# Mutating a minibinder against a DUF493 protein

The surface this binder covers is mostly β-sheet, with exposed hydrophobic side chains, several basic residues, a serine-containing loop and a neighbouring helix. It belongs to a DUF493 domain-containing protein from an unclassified Desulfuromonas.

Target sequence, possibly a single domain of that protein: MMSKGDELLDFPCDYMFKAVGPAAIDEQFQQRVIAAVRRVVDVPVDGVKLRESSGKAYLAVTVLVRLVNRDQLERIYAELRGLEGLKFLL

Starting minibinder, 68 residues: MKKIKTTIITDDELVDFIEDHPGYTAINEVSFDKGYVASLLKKKDGKYFKAYLISDNTILIELEVDEQ

Predicted structure:
């Protein structure tokens, strides 16, 4: 059984957030993910990777950022969990 | 004891994995001890999977299944 703790993360660190949601362009999922992370930390343009599913229903948005403490990590997950249409968060 | 099926996928395969498992809904629960934990629930039986990011492009999936 996994437990929560700080032992596995040393701050500051580079951290990847992976959010999967609707691929339809009018949903603007990519923009909503980036905006959610930017409420907490800077998101460099080179830190975003996109992958559309083969069936084109879903888009994976990977955001690589520098985190300086656990509060930023937890705030970003809270922002991402609130996104409309979020299917999966890693 | 529940049966756990394990597999390793790449980062690029994650979105296809999610698309190919429409009966599972991730709860988006996160554990920082071993990476991410995502739970999938089927409406009737509560099955889930766990996903762990083990490198920049490699994800371990533990999928809970019943023998039917």
């Amino acid at each position: 059984m996994m437990s929560k703790g700080d032992e596995l993360l040393d701050f500051p660190c580079d951290y990847m957030f992976k959010a999967v949601g609707p691929a339809a362009i009018d949903e603007q999922f990519q923009q909503r993910v980036i905006a959610a992370v930017r409420r907490v930390v800077d998101v460099p343009v080179d830190g975003v990777k996109l992958r559309e599913s083969s069936g084109k229903a879903y888009l994976a948005v990977t955001v690589l950022v520098r985190l300086v403490n656990r509060d930023q990590l937890e705030r970003i997950y809270a922002e991402l969990r609130g996104l409309e249409g979020l299917k999966f968060l890693l | 004891m529940k049966k756990i099926k394990t597999t390793i996928i790449t980062d690029d395969e994650l979105v296809d994995f999610i698309e190919d498992h429409p009966g599972y809904t991730a709860i988006n629960e996160v554990s920082f001890d071993k990476g991410y934990v995502a739970s999938l629930l089927k409406k009737k039986d509560g099955k889930y999977f766990k996903a762990y990011l083990i490198s920049d492009n490699t994800i371990l999936i533990e999928l809970e299944v019943d023998e039917q």

Every structure here is predicted, and every verdict on binding is computed from those models rather than measured.

At the start, the binder's first helix presents Asp11 and Asp12 to basic target residues, Leu14 and Ile18 to target Phe88, and Asp16 and Glu19 to the target loop running from Ser53 to Ala57. Each variant is made from the working design, the best so far. Target residues are marked as such; all others are the binder's.

## I18W+Y36T+A51V

Problem: What happens with I18W in the helix, and Y36T and A51V in the strands?

Solution: The variant is predicted to bind worse. Ile18 touches only target Phe88, whereas Trp18 also reaches target Val20, Tyr58 and Lys87. Val51 stays against target Phe88, Phe49 loses it, and position 36 has no lasting partner either way. Wider contact need not mean a better fit.

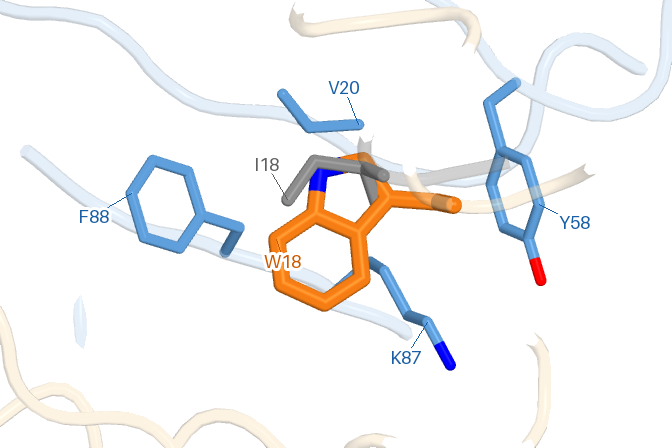
I18W, with the old side chain gray, the new one orange, and target Val20, Tyr58, Lys87 and Phe88 blue. Each close-up shows one of several predicted models, with close polar atoms joined by dashes; the discussion ignores those that don't recur across predictions.

## Y36F

Problem: Does removing a hydroxyl from strand 3 with Y36F matter?

Solution: Predicted binding is about the same. Tyr36 has no steady partner and Phe36 only grazes target Leu8, so the hydroxyl seems to contribute little. Tyr36 stays.

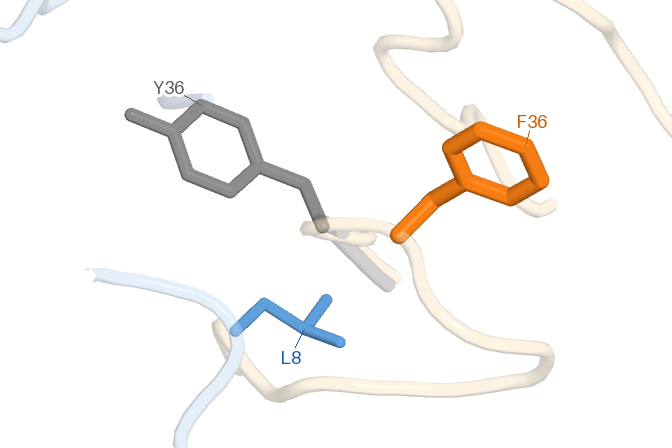
Y36F near target Leu8, with the old binder overlaid on the new pose.

## L14F+D33L+A38L

Problem: How does the binder respond to L14F in the helix, with D33L and A38L in the strands?

Solution: It is predicted to bind worse. Phe14 keeps target Phe88 and adds target Val20, Leu33 brushes target Ser3 and Asp6, and position 38 remains unengaged. These contacts do not explain the decline.

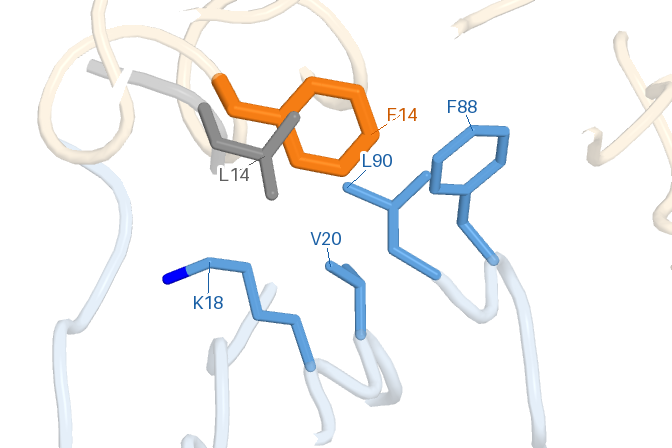
L14F among target Lys18, Val20, Phe88 and Leu90.

## P22S

Problem: What does P22S do in the loop after the helix?

Solution: This variant is predicted to bind better and becomes the working design. Pro22 has no stable contact, but Ser22 rests against target Tyr58 and makes a backbone hydrogen bond with target Lys87. Tyr24 gains a backbone bond to the same lysine, although Phe49 leaves target Phe88. Removing proline's ring frees an amide and relaxes the backbone, which may let the loop settle onto the target.

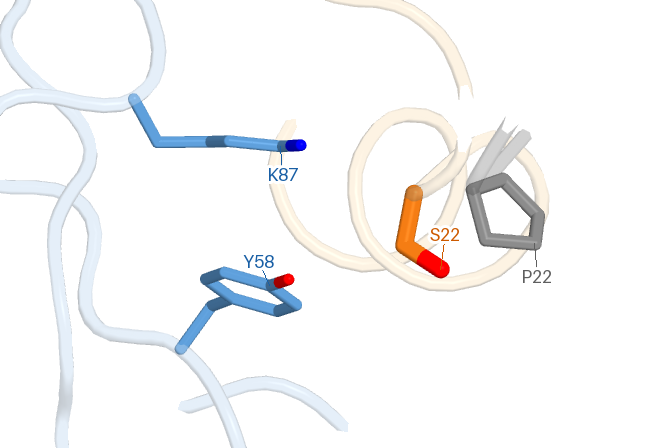
P22S beside target Tyr58 and Lys87.

## A26L+V37P+F49L

Problem: What follows from A26L in that loop, with V37P and F49L in the strands?

Solution: Predicted binding is better, and all three are carried forward. Unlike alanine, Leu26 reaches target Leu86. Val37 lies against target Leu90, while Pro37 only skims target Tyr15, Tyr77 and Leu90. Position 49 makes no steady contact, and Leu14 gains target Val20. New hydrophobic packing is a plausible cause, though no mutation is tested alone.

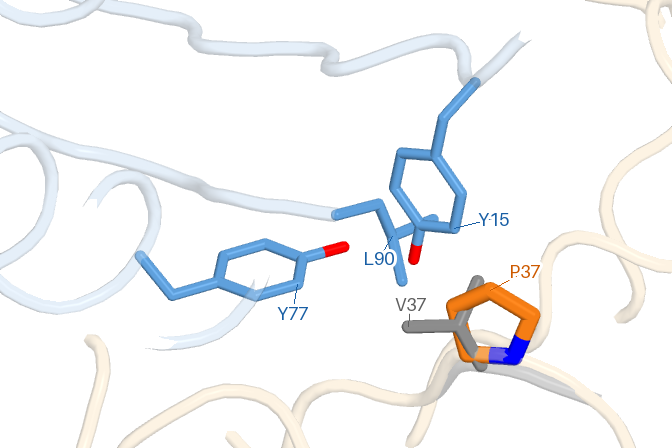
V37P near target Tyr15, Tyr77 and Leu90.

## I18T+F32L+A38M

Problem: How do I18T in the helix, F32L in strand 2 and A38M in strand 3 fare?

Solution: The variant is predicted to bind far worse. Phe32 nestles among target Gly5, Asp6, Leu9, Tyr15 and Leu73, whereas Leu32 merely grazes that aspartate. Thr18 keeps isoleucine's partners but brings a hydroxyl to a largely hydrophobic patch, and position 38 still just brushes target Leu90. Lost aromatic packing and added polarity may both cost.

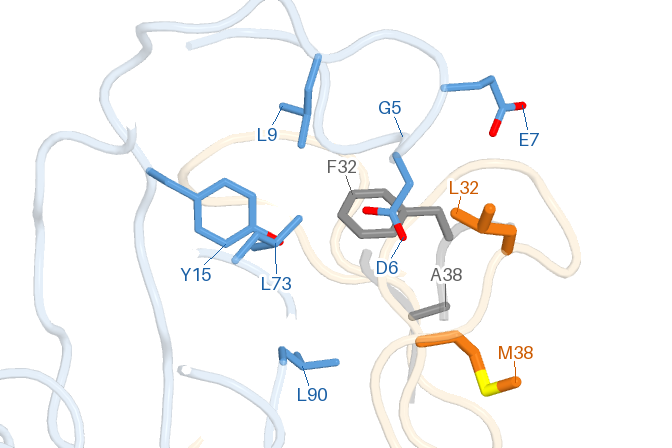
F32L and A38M with target residues including Asp6, Leu9, Tyr15, Leu73 and Leu90.

## D20E+Y24L+E29P

Problem: What about D20E in the helix, with the loop mutations Y24L and E29P?

Solution: Much worse binding is predicted. Pro29 touches target Arg81 and Leu89 but cannot form Glu29's salt bridge to that arginine. Leu24 keeps the backbone bond to target Lys87, and position 20 stays unengaged. Ile18 loses target Lys87 and Ser22 loses target Tyr58, suggesting that the loop sits differently.

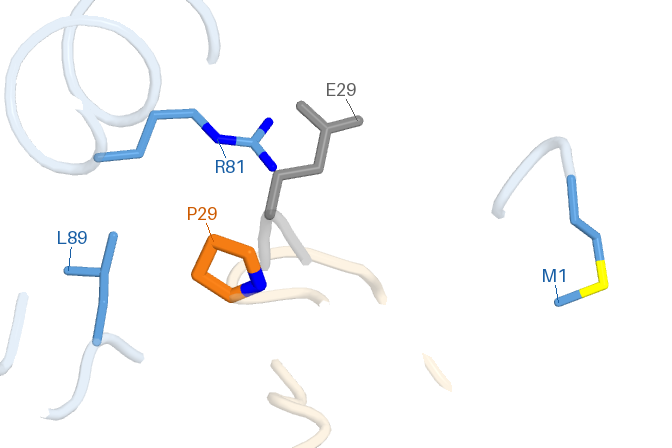
E29P with target Met1, Arg81 and Leu89.

## D12T+D16E+E19M

Problem: What if the helix's acids change through D12T, D16E and E19M?

Solution: The result is predicted to bind worse. Thr12 loses the salt bridge to target Lys49, while Glu16 preserves the hydrogen bonds to target Ser54. Met19 still touches target Ser53 and Tyr58, but gives up Glu19's bonds to that serine and the backbone of target Gly55, Lys56 and Ala57. Packing probably cannot replace these polar links.

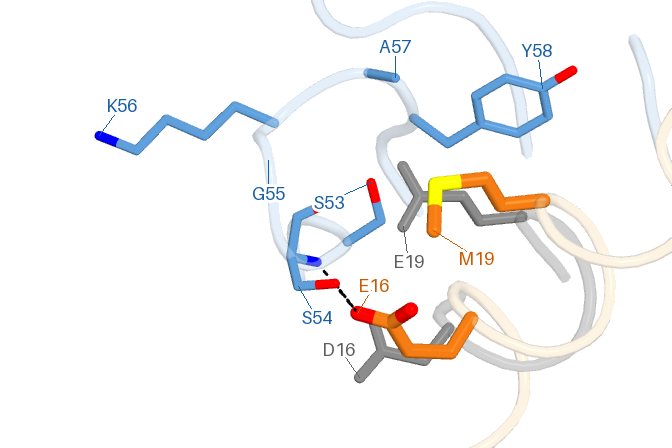
E19M and D16E along target Ser53 through Tyr58.

## S22K+N28I+P37F

Problem: Where do the loop mutations S22K and N28I lead, together with P37F in strand 3?

Solution: They lead to worse predicted binding. Phe37 gains target Gly5, Leu8 and Leu9, and Ile28 brushes target Arg81. However, Lys22 loses serine's contacts, and Tyr24 loses its bond to target Lys87. Releasing this loop may outweigh the new packing.

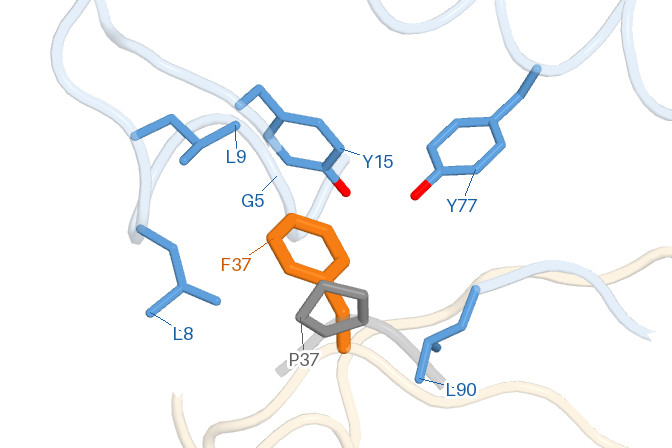
P37F with target Gly5, Leu8, Leu9, Tyr15, Tyr77 and Leu90.

## S39G

Problem: What is the effect of S39G in strand 3?

Solution: The binder is predicted to bind worse. Ser39 hydrogen-bonds to the backbone of target Leu89, while Gly39 only skims target Leu89 and Leu90. The missing bond may matter, as may glycine's tendency to loosen a strand.

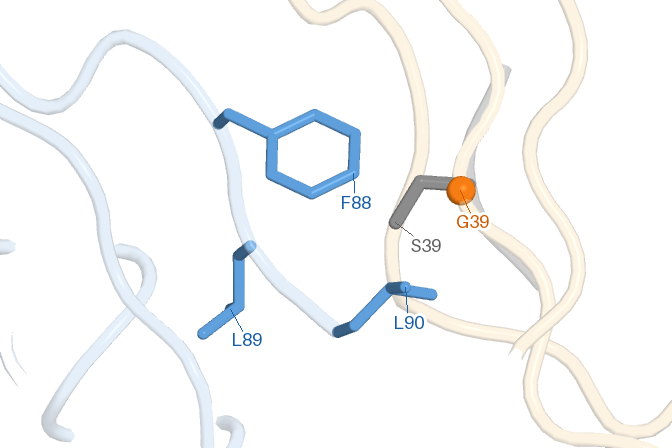
S39G beside target Phe88, Leu89 and Leu90.

## K34N+A38K+L40E

Problem: What comes of K34N in a loop, with A38K and L40E in strand 3?

Solution: This combination is predicted to bind better and becomes the working design. The mutated residues explain little: Asn34 newly grazes target Leu8, position 38 still brushes target Leu90, and position 40 has no steady partner. Elsewhere, Leu26 gains target Lys87 and Ile59 gains target Leu90, so the benefit may be indirect.

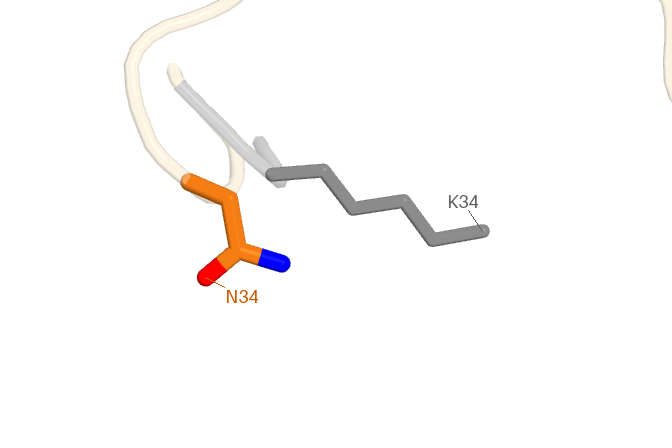
K34N, with no target residue near enough to draw.

## D16A+L26Y+Y52M

Problem: How do D16A in the helix, L26Y in the following loop and Y52M in strand 4 play out?

Solution: Predicted binding is far worse. Ala16 cannot make aspartate's hydrogen bonds to target Ser54, and Glu19 loses its bonds to target Lys56 and Ala57. Leu26 fits against target Arg81, Leu86, Lys87 and Phe88, whereas Tyr26 only skims target Lys87 and Leu89. Position 52 changes little. Two separate patches appear to weaken together.

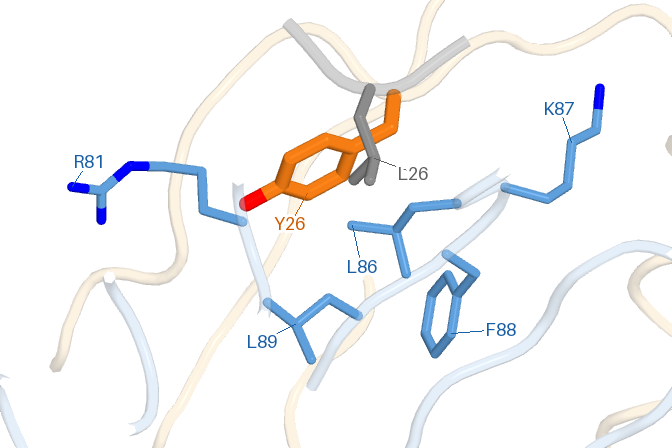
L26Y with target Arg81 and Leu86 through Leu89.

## V15Q+E29Y+D56Y

Problem: What do V15Q in the helix and the loop mutations E29Y and D56Y bring?

Solution: The variant is predicted to bind worse. Gln15 keeps target Arg51 through Ser53 but loses Val15's packing with target Tyr58, Leu59 and Ala60, and Asp12 loses its salt bridge. Tyr29 gains packing with target Arg81 and Leu86, and Tyr56 a backbone bond to target Lys18. Those gains may not offset a longer, polar residue in valine's place.

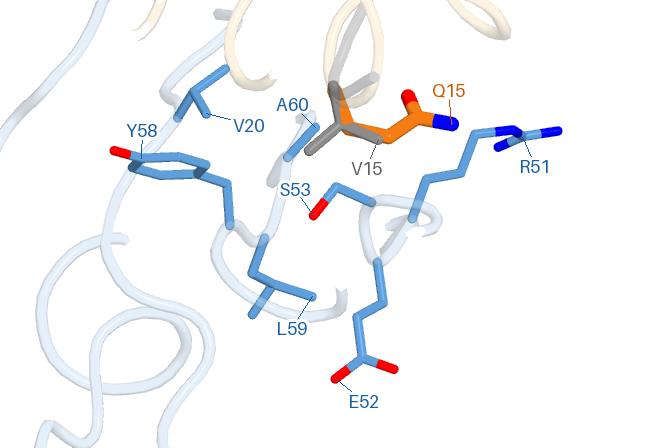
V15Q among target Val20, Arg51 through Ser53, and Tyr58 through Ala60.

## S39A+L53Q+D56E

Problem: What changes with S39A and L53Q in the strands, and D56E in a loop?

Solution: Predicted binding holds roughly level, and the working design stands. Ala39 trades serine's hydrogen bond for packing against target Phe88. Gln53 hydrogen-bonds to target Lys18, which leucine only touches, and Glu56 loses target Met16. Gains may balance losses, and Ser39's bond appears dispensable in this setting.

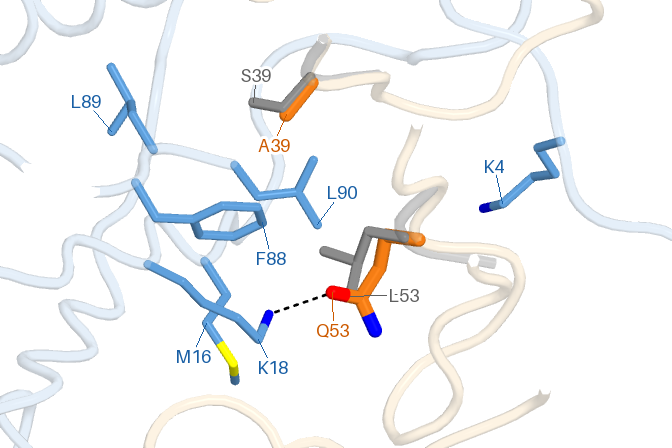
S39A and L53Q with target residues including Lys18, Phe88, Leu89 and Leu90.

## D33E+K44D+D56E

Problem: Do D33E in strand 2 and the loop mutations K44D and D56E shift anything?

Solution: The variant is predicted to bind about as well and is not kept. Positions 33 and 44 lack steady contacts before and after, which may be why even a charge reversal is tolerated. Glu56, like aspartate, rests on target Met16.

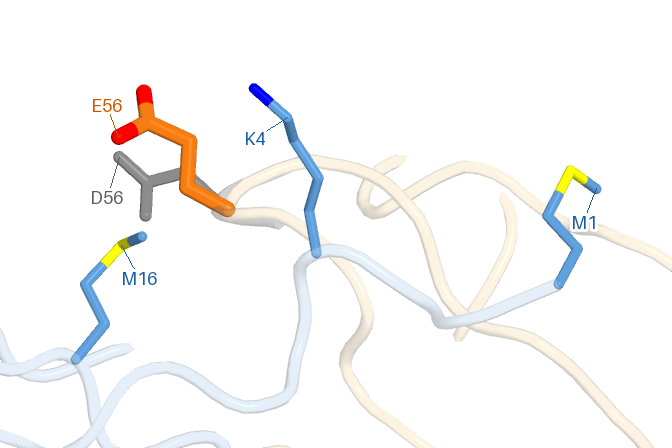
D56E with target Met1, Lys4 and Met16.

## D56E

Problem: What does D56E do alone?

Solution: Predicted binding is essentially unchanged, so Asp56 stays. Both acids lie against target Met16, and the extra methylene finds no new partner.

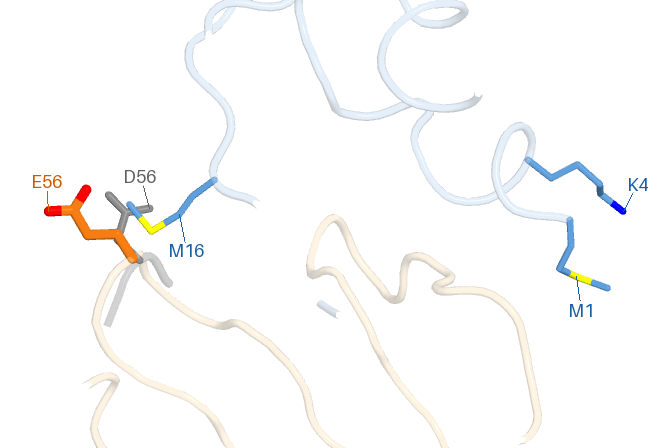
D56E alone, near target Met1, Lys4 and Met16.

## D12E+E19D+L53F

Problem: What if D12E and E19D alter acid lengths in the helix, alongside L53F in strand 4?

Solution: The binder is predicted to bind far worse. Glu12 loses the salt bridge to target Lys49, as does Asp11. Asp19 still bonds to target Ser53 but no longer to the backbone of target Gly55 through Ala57. Phe53 exchanges target Lys18 for target Leu90. Charge is conserved, so reach and shape are the likely issue.

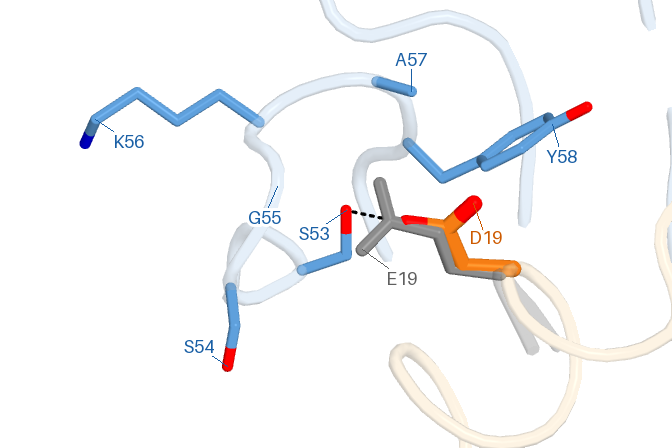
E19D beside target Ser53 through Tyr58.

## L14I+E19T+D56L

Problem: How do L14I and E19T in the helix fare with D56L in a loop?

Solution: Worse binding is predicted. Thr19 retains only target Tyr58, without glutamate's hydrogen bonds. Ile14 loses target Val20, Leu56 scarcely meets target Met16, and Ser22 lets go of both its partners. The β-branched replacements may also suit the helix less well.

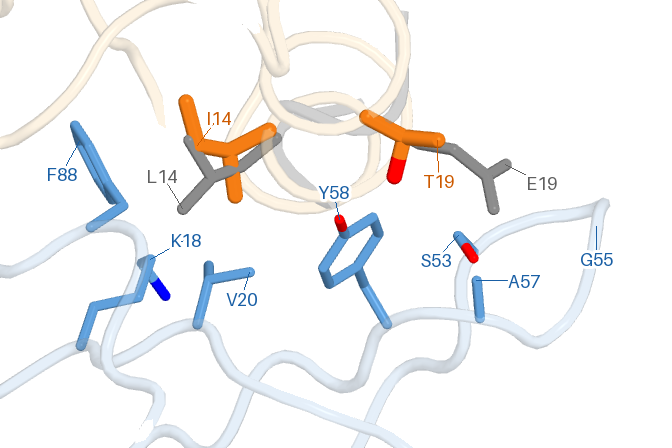
E19T and L14I with target residues including Val20, Ser53, Tyr58 and Phe88.

## E19S+L26N+Y52E

Problem: What results from E19S in the helix, L26N in the following loop and Y52E in strand 4?

Solution: This variant is predicted to bind much worse. Ser19 keeps only target Tyr58, Asn26 loses all of leucine's packing, and Glu52 loses a light touch on target Leu90. Ser22 and Tyr24 also lose their bonds to target Lys87, suggesting that helix and loop both loosen their hold.

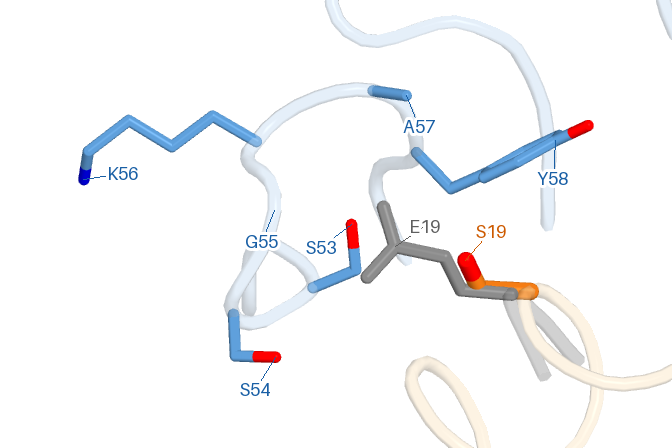
E19S beside target Ser53 through Tyr58.

## What this target wants

The best design overall carries P22S+A26L+K34N+V37P+A38K+L40E+F49L and is predicted to bind far better than the start, with a confidently modelled interface.

Final sequence: MKKIKTTIITDDELVDFIEDHSGYTLINEVSFDNGYPKSELKKKDGKYLKAYLISDNTILIELEVDEQ

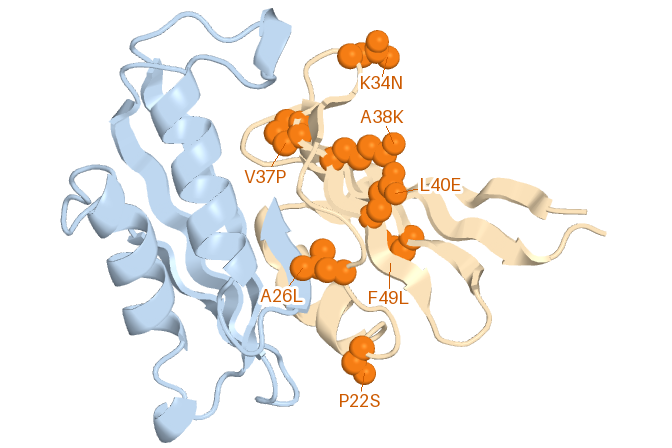
The final complex, with the target pale blue, the binder pale orange and side chains that differ from the start as orange spheres.

Along the helix, the predictions favor acids of particular lengths: Asp11 and Asp12 facing target Lys49, Asp16 at target Ser54, and Glu19 reaching the backbone of target Gly55 through Ala57. Between them they favor aliphatic side chains, with Leu14 and Ile18 on target Val20 and Phe88, and Val15 against target Tyr58 through Ala60.

Beyond the helix, they favor serine at 22, with loop backbone bonds to target Lys87, leucine at 26 against target Leu86, and an aromatic Phe32 beside target Tyr15 and Leu73. Position 39 suits a small side chain, serine or possibly alanine.

The models argue against proline at 22 and glycine at 39. Less directly, since these mutations come in groups, they discourage replacing Glu19, shrinking Phe32, or putting polar residues at 15, 18 or 26. Added bulk elsewhere does not rescue predicted binding in the variants that lose these contacts.